Engineer: A helix carrying a tyrosine, with a tryptophan beside it, marks this site on a YCII-related domain-containing protein from Actinomycetes. The binder is a nanobody, and both chains are numbered sequentially.

Target: MPKYLVLFNQEWVPELTDDDVEAARQRTGPLIAEMEAAGVLICAGGLDDSPAVSVDATTGTPVFTDGPYAETKEHLGGFTAIDVPDLDAARYWGGRIAVACGWPQEVRRFQ

Starting design: QVQLQESGGGLVQPGGSLRLSCAASGTISKFAALGWYRQAPGKERELVASIGGTGATEYAESVEGRFTISRDNVKNTLYLQMNSLKPEDTAMYYCRDFNSGSWGQGTQVTVSS

This is the structural model for those sequences.
């Protein structure tokens, strides 16, 4: 069965009040539980604001650098990985996630 | 293994109504998303409506306001209430379980003046 990633970048999230954040949590929590019960959830998570570390080993040796990989303008904020038959099914859950969060999502298929 | 059987199709005049049913046999998750599709002659099969296990629905723009998807988890049955039918709604209608990917065999809806 194909896998899909429903993701958002930090820059897609509008400025939210504490009340807005809590409301989104109240909507997303039950949705994640529904997806678990449906058997479609692989895993999900928000990424925190801790500084990223990048690593480049294209020369054959890992080189670590503080921060995201050079000059990246958009940064992954969170994701939901799902196990569903096709893009129509993934669009259904992606739409539900977008409504529950209140900000855009992107649906992509794993190889 | 899930088997799906549609019924309720038929011939109706423009403005009329039909109610489609899809009976499931075997195990369907009560939380799985389910959908109705249609395929008109010479066209690709298209998603018409979908519903999650908790009742959250989505509709194609062409049918919003006229069609209503619903489910009865006790009877293991999916429904499509079709009102204000138009000739362009003429198609073979299929139900689908988005969890298993299973399809029904289809039921014909014909809207003709």
């Amino acid at each position: 069965m194909p896998k899909y990633l429903v993701l958002f970048n930090q820059e897609w999230v509008p400025e939210l009040t504490d009340d807005d954040v809590e409301a989104a949590r109240q909507r997303t929590g039950p949705l994640i539980a529904e997806m678990e019960a449906a058997g479609v959830l692989i895993c999900a998570g928000g990424l925190d604001d801790s500084p990223a570390v990048s690593v480049d080993a294209t020369t054959g040796t890992p080189v670590f650098t503080d921060g995201p990989y050079a000059e990246t303008k958009e940064h992954l904020g969170g994701f939901t990985a799902i196990d569903v038959p096709d893009l129509d099914a993934a669009r259904y859950w992606g739409g539900r996630i977008a409504v529950a969060c209140g900000w855009p999502q992107e649906v992509r298929r794993f190889q | 293994q899930v088997q799906l059987q549609e019924s309720g199709g038929g011939l109706v005049q423009p403005g009329g109504s039909l109610r489609l049913s899809c009976a499931a046999s075997g195990t369907i998750s009560k939380f799985a998303a389910l959908g109705w599709y249609r395929q008109a002659p010479g066209k690709e099969r298209e998603l018409v409506a979908s519903i999650g296990g908790t009742g959250a629905t989505e509709y194609a723009e062409s049918v919003e306001g006229r069609f209503t998807i619903s489910r009865d988890n006790v009877k293991n049955t999916l429904y499509l209430q079709m009102n204000s039918l138009k000739p362009e709604d003429t198609a073979m209608y299929y139900c689908r379980d988005f969890n298993s990917g299973s399809w029904g065999q289809g039921t014909q809806v014909t809207v003709s003046s």

Analyst: Every structure and every effect on binding here comes from computation, not experiment.

Engineer: The starting design has no reliable pose, so its contacts are unknown. Would you label the variant with A33Y in CDR1, A56W in CDR2 and N99T in CDR3 a predicted gain, loss or neutral?

Analyst: A predicted loss. It still finds no dependable placement, leaving no contacts to explain the result.

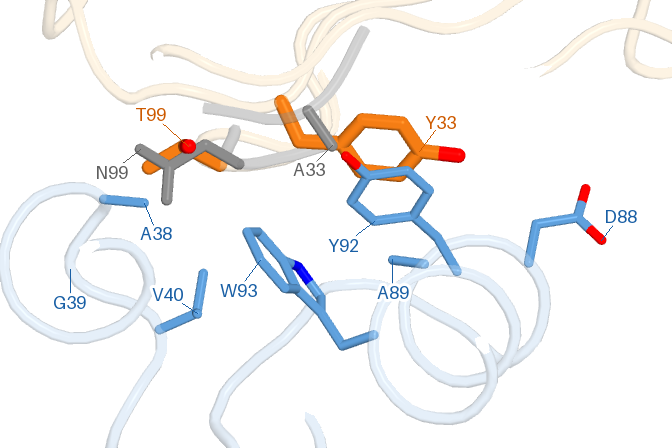
A33Y and N99T with target residues including Ala38, Tyr92 and Trp93; old side chains are gray, new ones orange and target residues blue. In every panel, a dashed line is a polar contact in that particular model; the text goes by what most predictions agree on, which may be fewer bonds.

Engineer: Again from the start, evaluate the effect on affinity of T54S, A56V and E58D, all in CDR2.

Analyst: Predicted affinity increases greatly, making this the best design so far. Ser54 hydrogen-bonds to the target's Glu34 and Arg96. Val56 rests against that arginine and makes a backbone hydrogen bond to target Tyr92, while Asp58 has no lasting contact. The loop seems to anchor the pose, though no single change can take the credit.

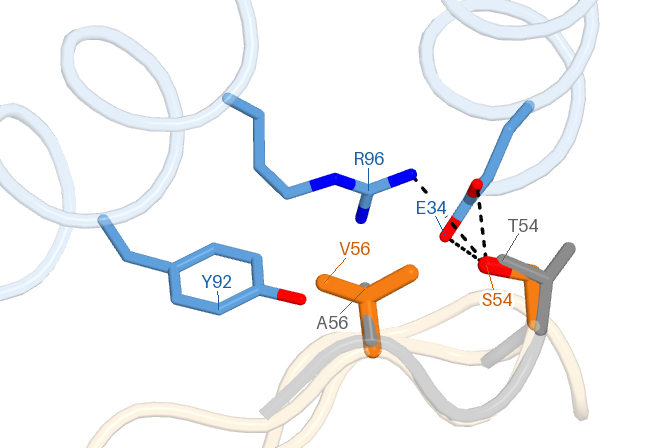
T54S and A56V with target Glu34, Tyr92 and Arg96.

Engineer: Binder Gly53 makes a backbone hydrogen bond to target Glu34. Does G53S make the binder stick better?

Analyst: No, it makes predicted binding worse. That bond survives, but Ser54 loses its backbone bond to Glu34, and the binder's framework Tyr37 leaves target Asp88. The loop may need glycine's conformational freedom.

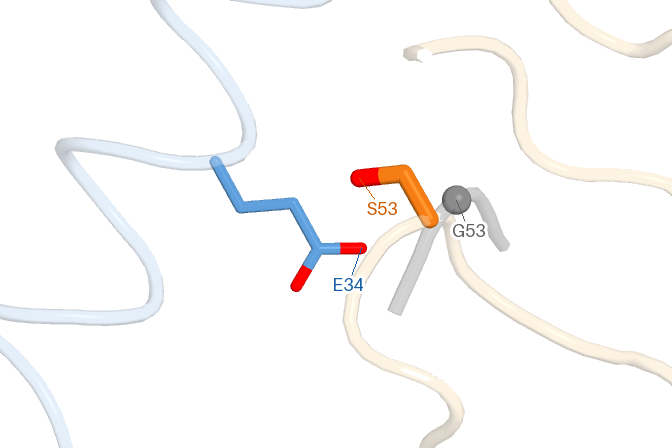
G53S with target Glu34.

Engineer: Binder Ser54 hydrogen-bonds to target Glu34 and Arg96. Is complex formation favoured or disfavoured by S54T?

Analyst: Neither; the prediction is about the same, and serine stays. Threonine keeps the Glu34 bonds and packs against that residue, but loses the arginine bond. Either small hydroxyl side chain seems to serve, so the earlier jump probably owes more to positions 56 or 58.

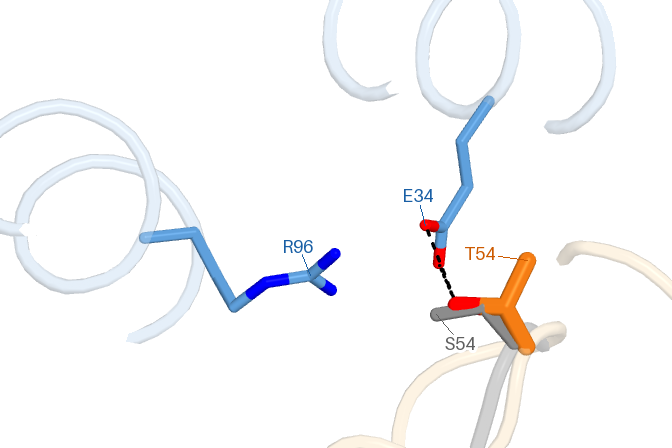
S54T with target Glu34 and Arg96.

Engineer: Binder Phe31 in CDR1 lies against target Ala37 and Ala38, while the backbones of Gly52 and Gly53 bond to target Tyr92 and Glu34. Is the F31D, G52F, G53V variant stronger than the best design so far?

Analyst: No, it is predicted to be far weaker, with no trustworthy pose. Bulk replacing both glycines could block the loop's close approach, though the aspartate may contribute.

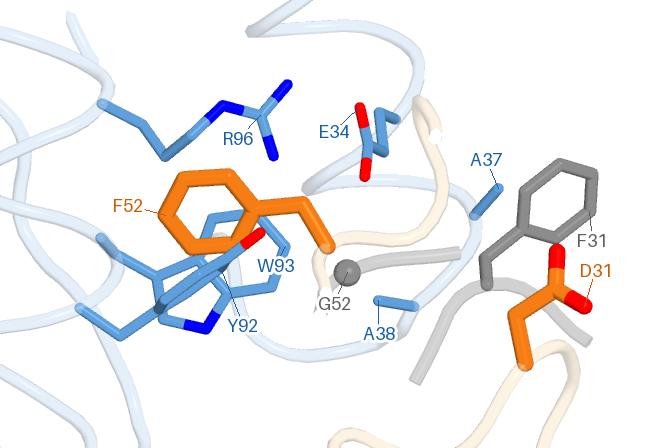
F31D and G52F, overlaid on the earlier design's pose, with target residues including Glu34, Ala37, Ala38 and Tyr92.

Engineer: Binder Val56 packs against target Arg96 and bonds through its backbone to Tyr92. Any binding penalty from V56D?

Analyst: Yes, a predicted penalty. Asp56 forms a salt bridge with that arginine, and the binder's own Arg96 gains one with target Asp88. But Gly52 and Ser54 lose their backbone bonds to Tyr92 and Glu34. The new charge pairs apparently fail to repay the disturbance to CDR2.

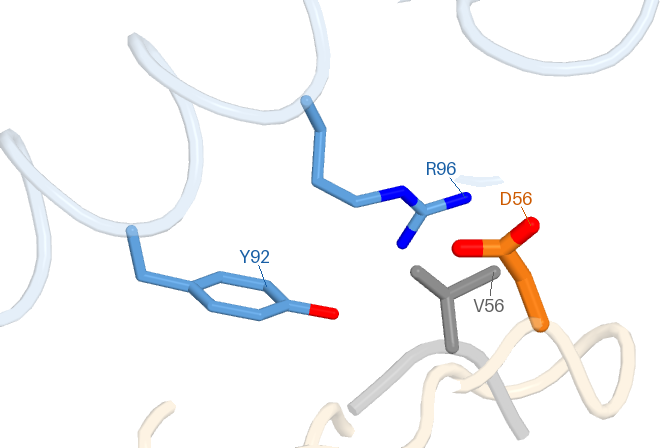
V56D with target Tyr92 and Arg96.

Engineer: Binder Ser50 in CDR2 sits against target Tyr92. Is S50G a gain, a loss or neutral?

Analyst: A predicted gain, and it is carried forward. Gly50 only grazes the tyrosine, and Ser54 now packs against Glu34, although Tyr37's contacts with Asp88 and Val56's backbone bond disappear. Removing the side chain may let the target's ring settle more comfortably.

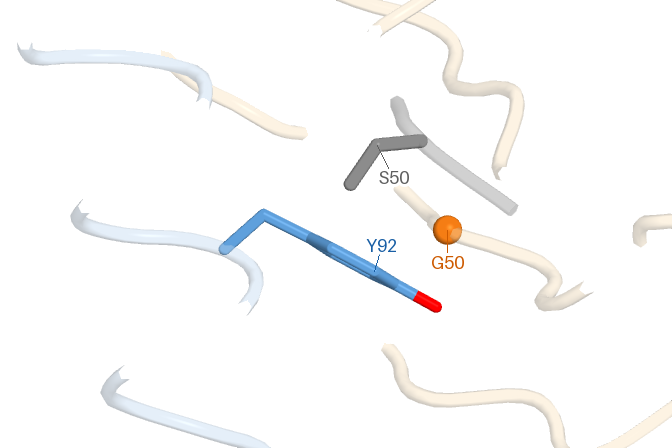
S50G with target Tyr92.

Engineer: With binder Gly50 hardly touching target Tyr92, what does G50L do to affinity?

Analyst: Predicted affinity falls steeply. Leu50 packs against Tyr92, and the Tyr37 and Val56 hydrogen bonds return, but binder Phe98 trades the tyrosine for target Asp88, and Ser54 loses its packing on Glu34. Glycine beats serine and far outdoes leucine, suggesting this spot needs space.

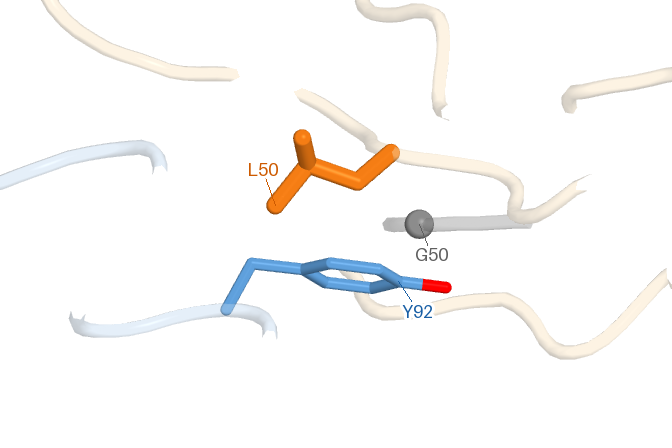
G50L with target Tyr92.

Engineer: Binder Ile51 in CDR2 brushes target Tyr92. In CDR3, Arg96 forms a salt bridge with target Asp86 and Ser100 skims Pro85. Do I51N, R96M and S100R together tighten binding?

Analyst: No, they are predicted to weaken it. Asn51 and Arg100 remain marginal, and Met96 scarcely reaches Asp86 and Asp88. Binder Phe98 and Trp103 gain packing on Asp88, but the lost salt bridge plausibly matters more.

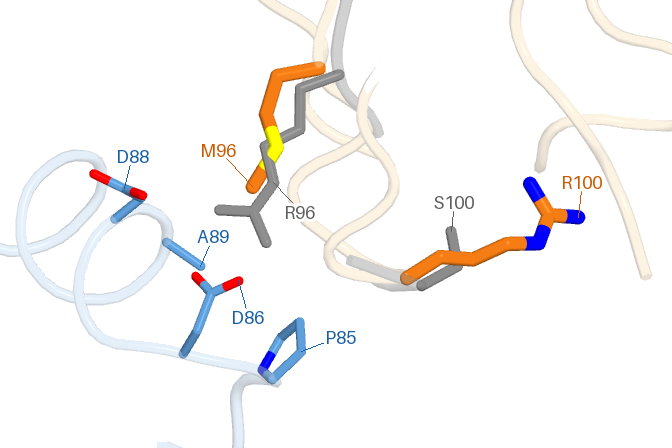
R96M and S100R with target Pro85, Asp86 and Asp88.

Engineer: Binder Gly101 in CDR3 makes only glancing contact with target Pro85. Does G101P favour or disfavour the complex?

Analyst: It favours it in the prediction and joins the best design so far. Pro101 packs against Pro85 and binder Tyr37 returns to Asp88, while Phe31 slips off Ala38. Proline probably adds nonpolar contact and may stiffen the loop.

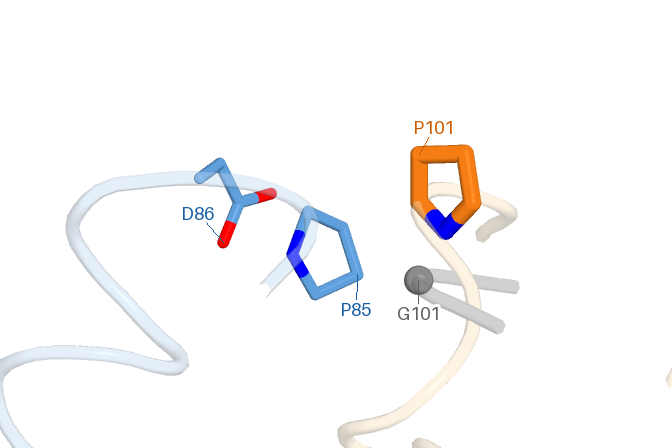
G101P with target Pro85 and Asp86.

Engineer: Binder Gly52 bonds to target Tyr92, Val56 leans on target Arg96, and binder Arg96 now bridges to both Asp86 and Asp88. Is the G52E, V56F, R96Y variant a stronger binder?

Analyst: No, far weaker by prediction, and its placement becomes uncertain. Crowding in CDR2 and loss of the positive charge are both plausible causes, and they cannot be separated here.

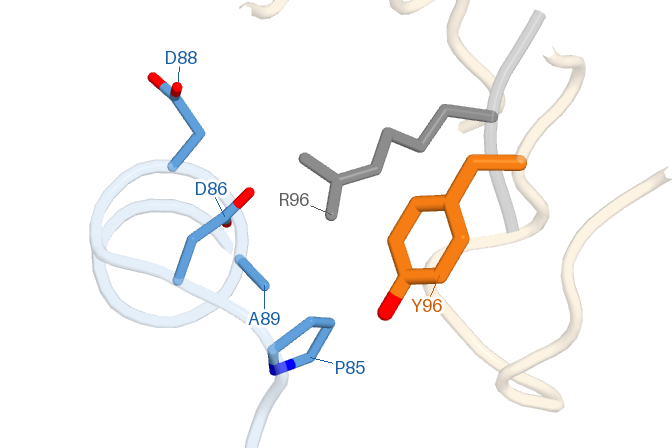
R96Y with target Pro85, Asp86, Asp88 and Ala89.

Engineer: Binder Phe31 touches target Ala37, Ser54 bonds to and packs against Glu34, and Phe98 lies on Ala89 and Tyr92. Any penalty from F31V, S54N and F98Y?

Analyst: Yes, a large predicted penalty. All three keep those partners, and Val31 adds Ala38, so the contacts do not explain it.

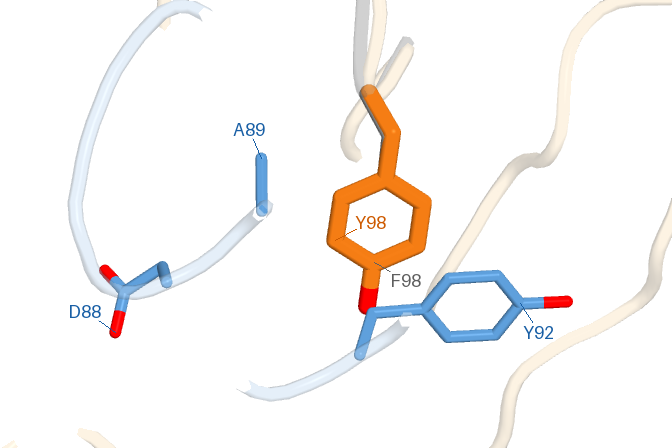
F98Y with target Asp88, Ala89 and Tyr92.

Engineer: How would you label F98W alone, replacing the binder ring that rests on target Ala89 and Tyr92?

Analyst: A large predicted loss. Trp98 touches the same two residues, so the cause is not evident. The bigger ring may simply fit this helix surface less well.

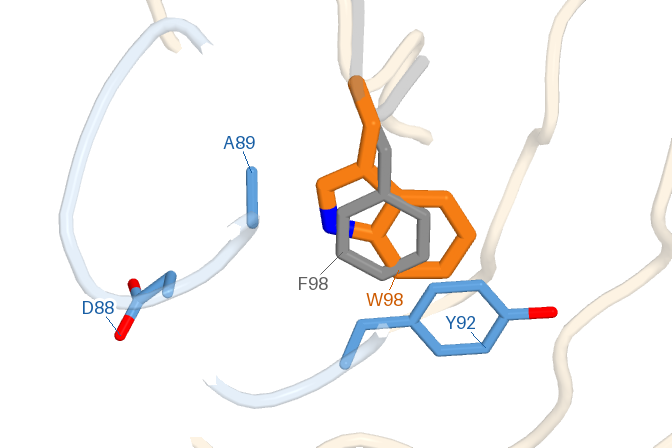
F98W with target Asp88, Ala89 and Tyr92.

Engineer: Binder Gly53 still bonds through its backbone to target Glu34. Evaluate G53K.

Analyst: Predicted affinity decreases sharply. Lys53 keeps the bond and packs against Glu34 without forming a salt bridge. Phe31 regains Ala38, but Ser54 loses its packing. As with serine, any side chain here seems to unsettle its neighbour.

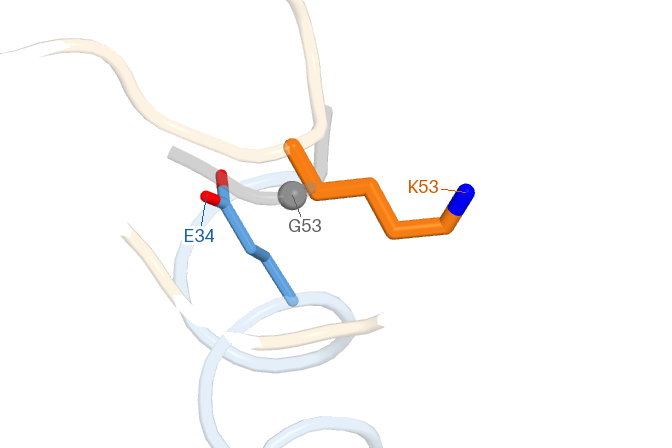
G53K with target Glu34.

Engineer: Binder Ser54 holds target Glu34, Phe98 covers Ala89 and Tyr92, and Asn99 hydrogen-bonds to the backbone of Ala38. Do S54R, F98M and N99D help it stick?

Analyst: No, predicted binding is much worse, and no convincing pose remains. Three contact points change at once. One possible cause is that aspartate, unlike asparagine, cannot donate a side-chain hydrogen bond to a backbone carbonyl.

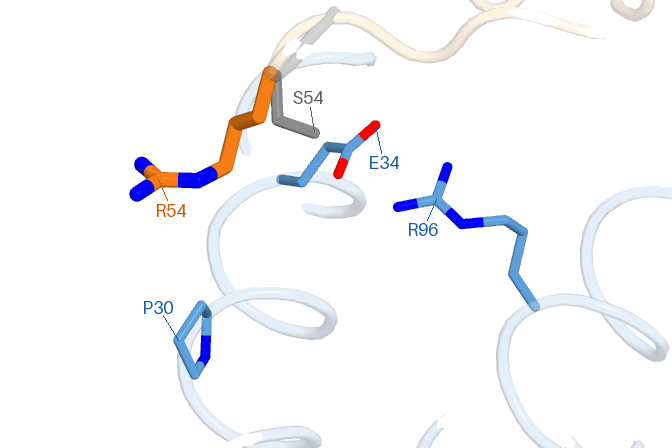
S54R, overlaid on the earlier design's pose, with target Pro30, Glu34 and Arg96.

Engineer: Binder Ser54 and Phe98 have those same contacts, and Asp58 just reaches target Tyr92 and Arg96. Is the complex favoured or disfavoured by S54K, D58S and F98W?

Analyst: Disfavoured in the prediction, though less than with F98W alone. Lys54 packs against Glu34 without a hydrogen bond, Ser58 meets Tyr92, and Trp98 adds Pro85. The binder's Tyr37 and Leu47 gain Asp86 and Asp88 respectively, while Ala33 leaves Tyr92 and Gly53 and Asn99 lose their hydrogen bonds. The binder appears to shift toward the acidic patch at the expense of its other anchors.

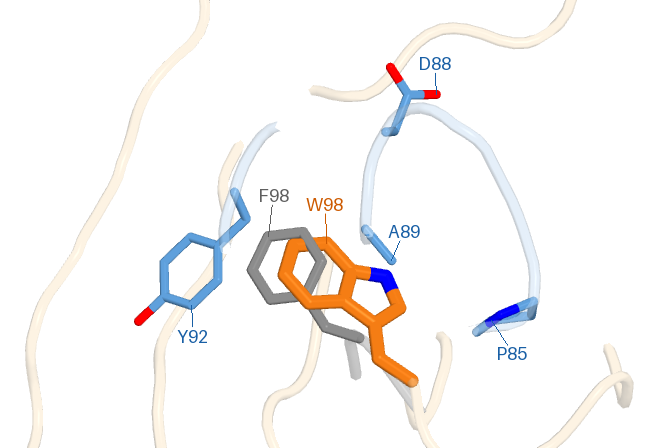
F98W with target Pro85, Asp88, Ala89 and Tyr92.

Engineer: Binder Arg96 pairs with target Asp86 and Asp88. Is the R96D variant stronger?

Analyst: No, it is predicted to be far weaker and has no settled pose. A carboxylate facing two aspartates likely turns attraction into repulsion.

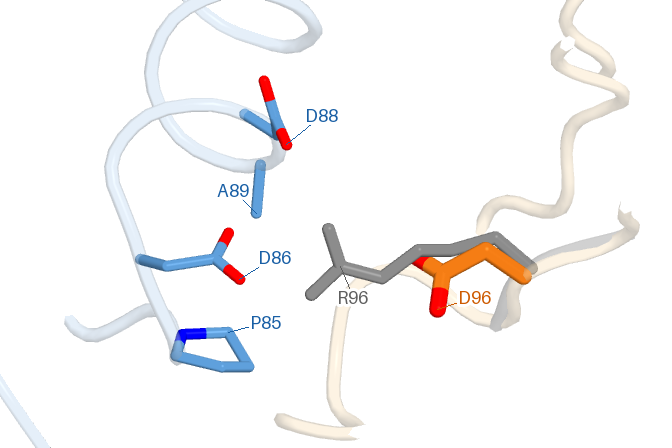
R96D with target Pro85, Asp86, Asp88 and Ala89.

Engineer: Binder Phe31 touches target Ala37, Arg96 bridges the two aspartates, and Pro101 packs against Pro85. Any penalty from F31E, R96K and P101G?

Analyst: None; they bring a predicted bonus and are kept. Glu31 lies against Ala37 and Ala38. Lys96 keeps the Asp86 salt bridge and packs against Asp88, which Phe98 now touches too. Gly101 only brushes Pro85 and Asp86. Retaining the positive charge probably helps, but no change is isolated, and since proline helped earlier, its removal need not be a benefit.

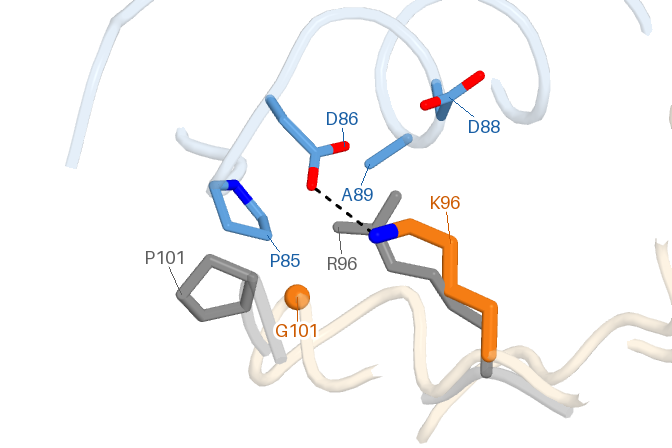
R96K and P101G with target Pro85, Asp86 and Asp88.

Engineer: Which design is best overall?

Analyst: That last variant, carrying F31E, S50G, T54S, A56V, E58D and R96K. It has a confidently modelled interface and far better predicted binding than the start.

Final design: QVQLQESGGGLVQPGGSLRLSCAASGTISKEAALGWYRQAPGKERELVAGIGGSGVTDYAESVEGRFTISRDNVKNTLYLQMNSLKPEDTAMYYCKDFNSGSWGQGTQVTVSS

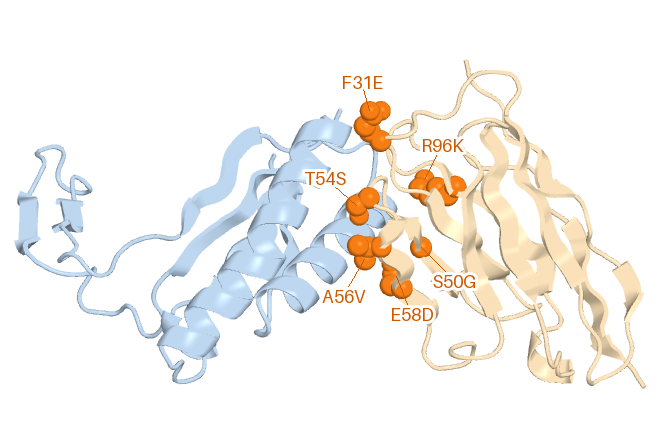
The whole final complex, with the target pale blue, the binder pale orange and side chains that differ from the start as orange spheres.

Engineer: What does this target want from a binder?

Analyst: The predictions favour a compact CDR2 against target Glu34, Tyr92 and Arg96: glycine at 50 for room, glycines at 52 and 53 making backbone bonds, serine or threonine at 54, and valine rather than aspartate at 56. They favour lysine or arginine at binder position 96, facing target Asp86 and Asp88, and phenylalanine at 98 over Ala89 and Tyr92.

Around that core, binder Ala33 packs against target Tyr92 and Trp93, Asn99 bonds to the backbone of Ala38, and framework Tyr37 and Trp103 flank Asp88. Position 31, beside the target's two alanines, appears not to need an aromatic ring. The predictions argue against bulk at 50, side chains at 53, tryptophan at 98 and negative charge at 96, and against assuming that an added contact means a better fit.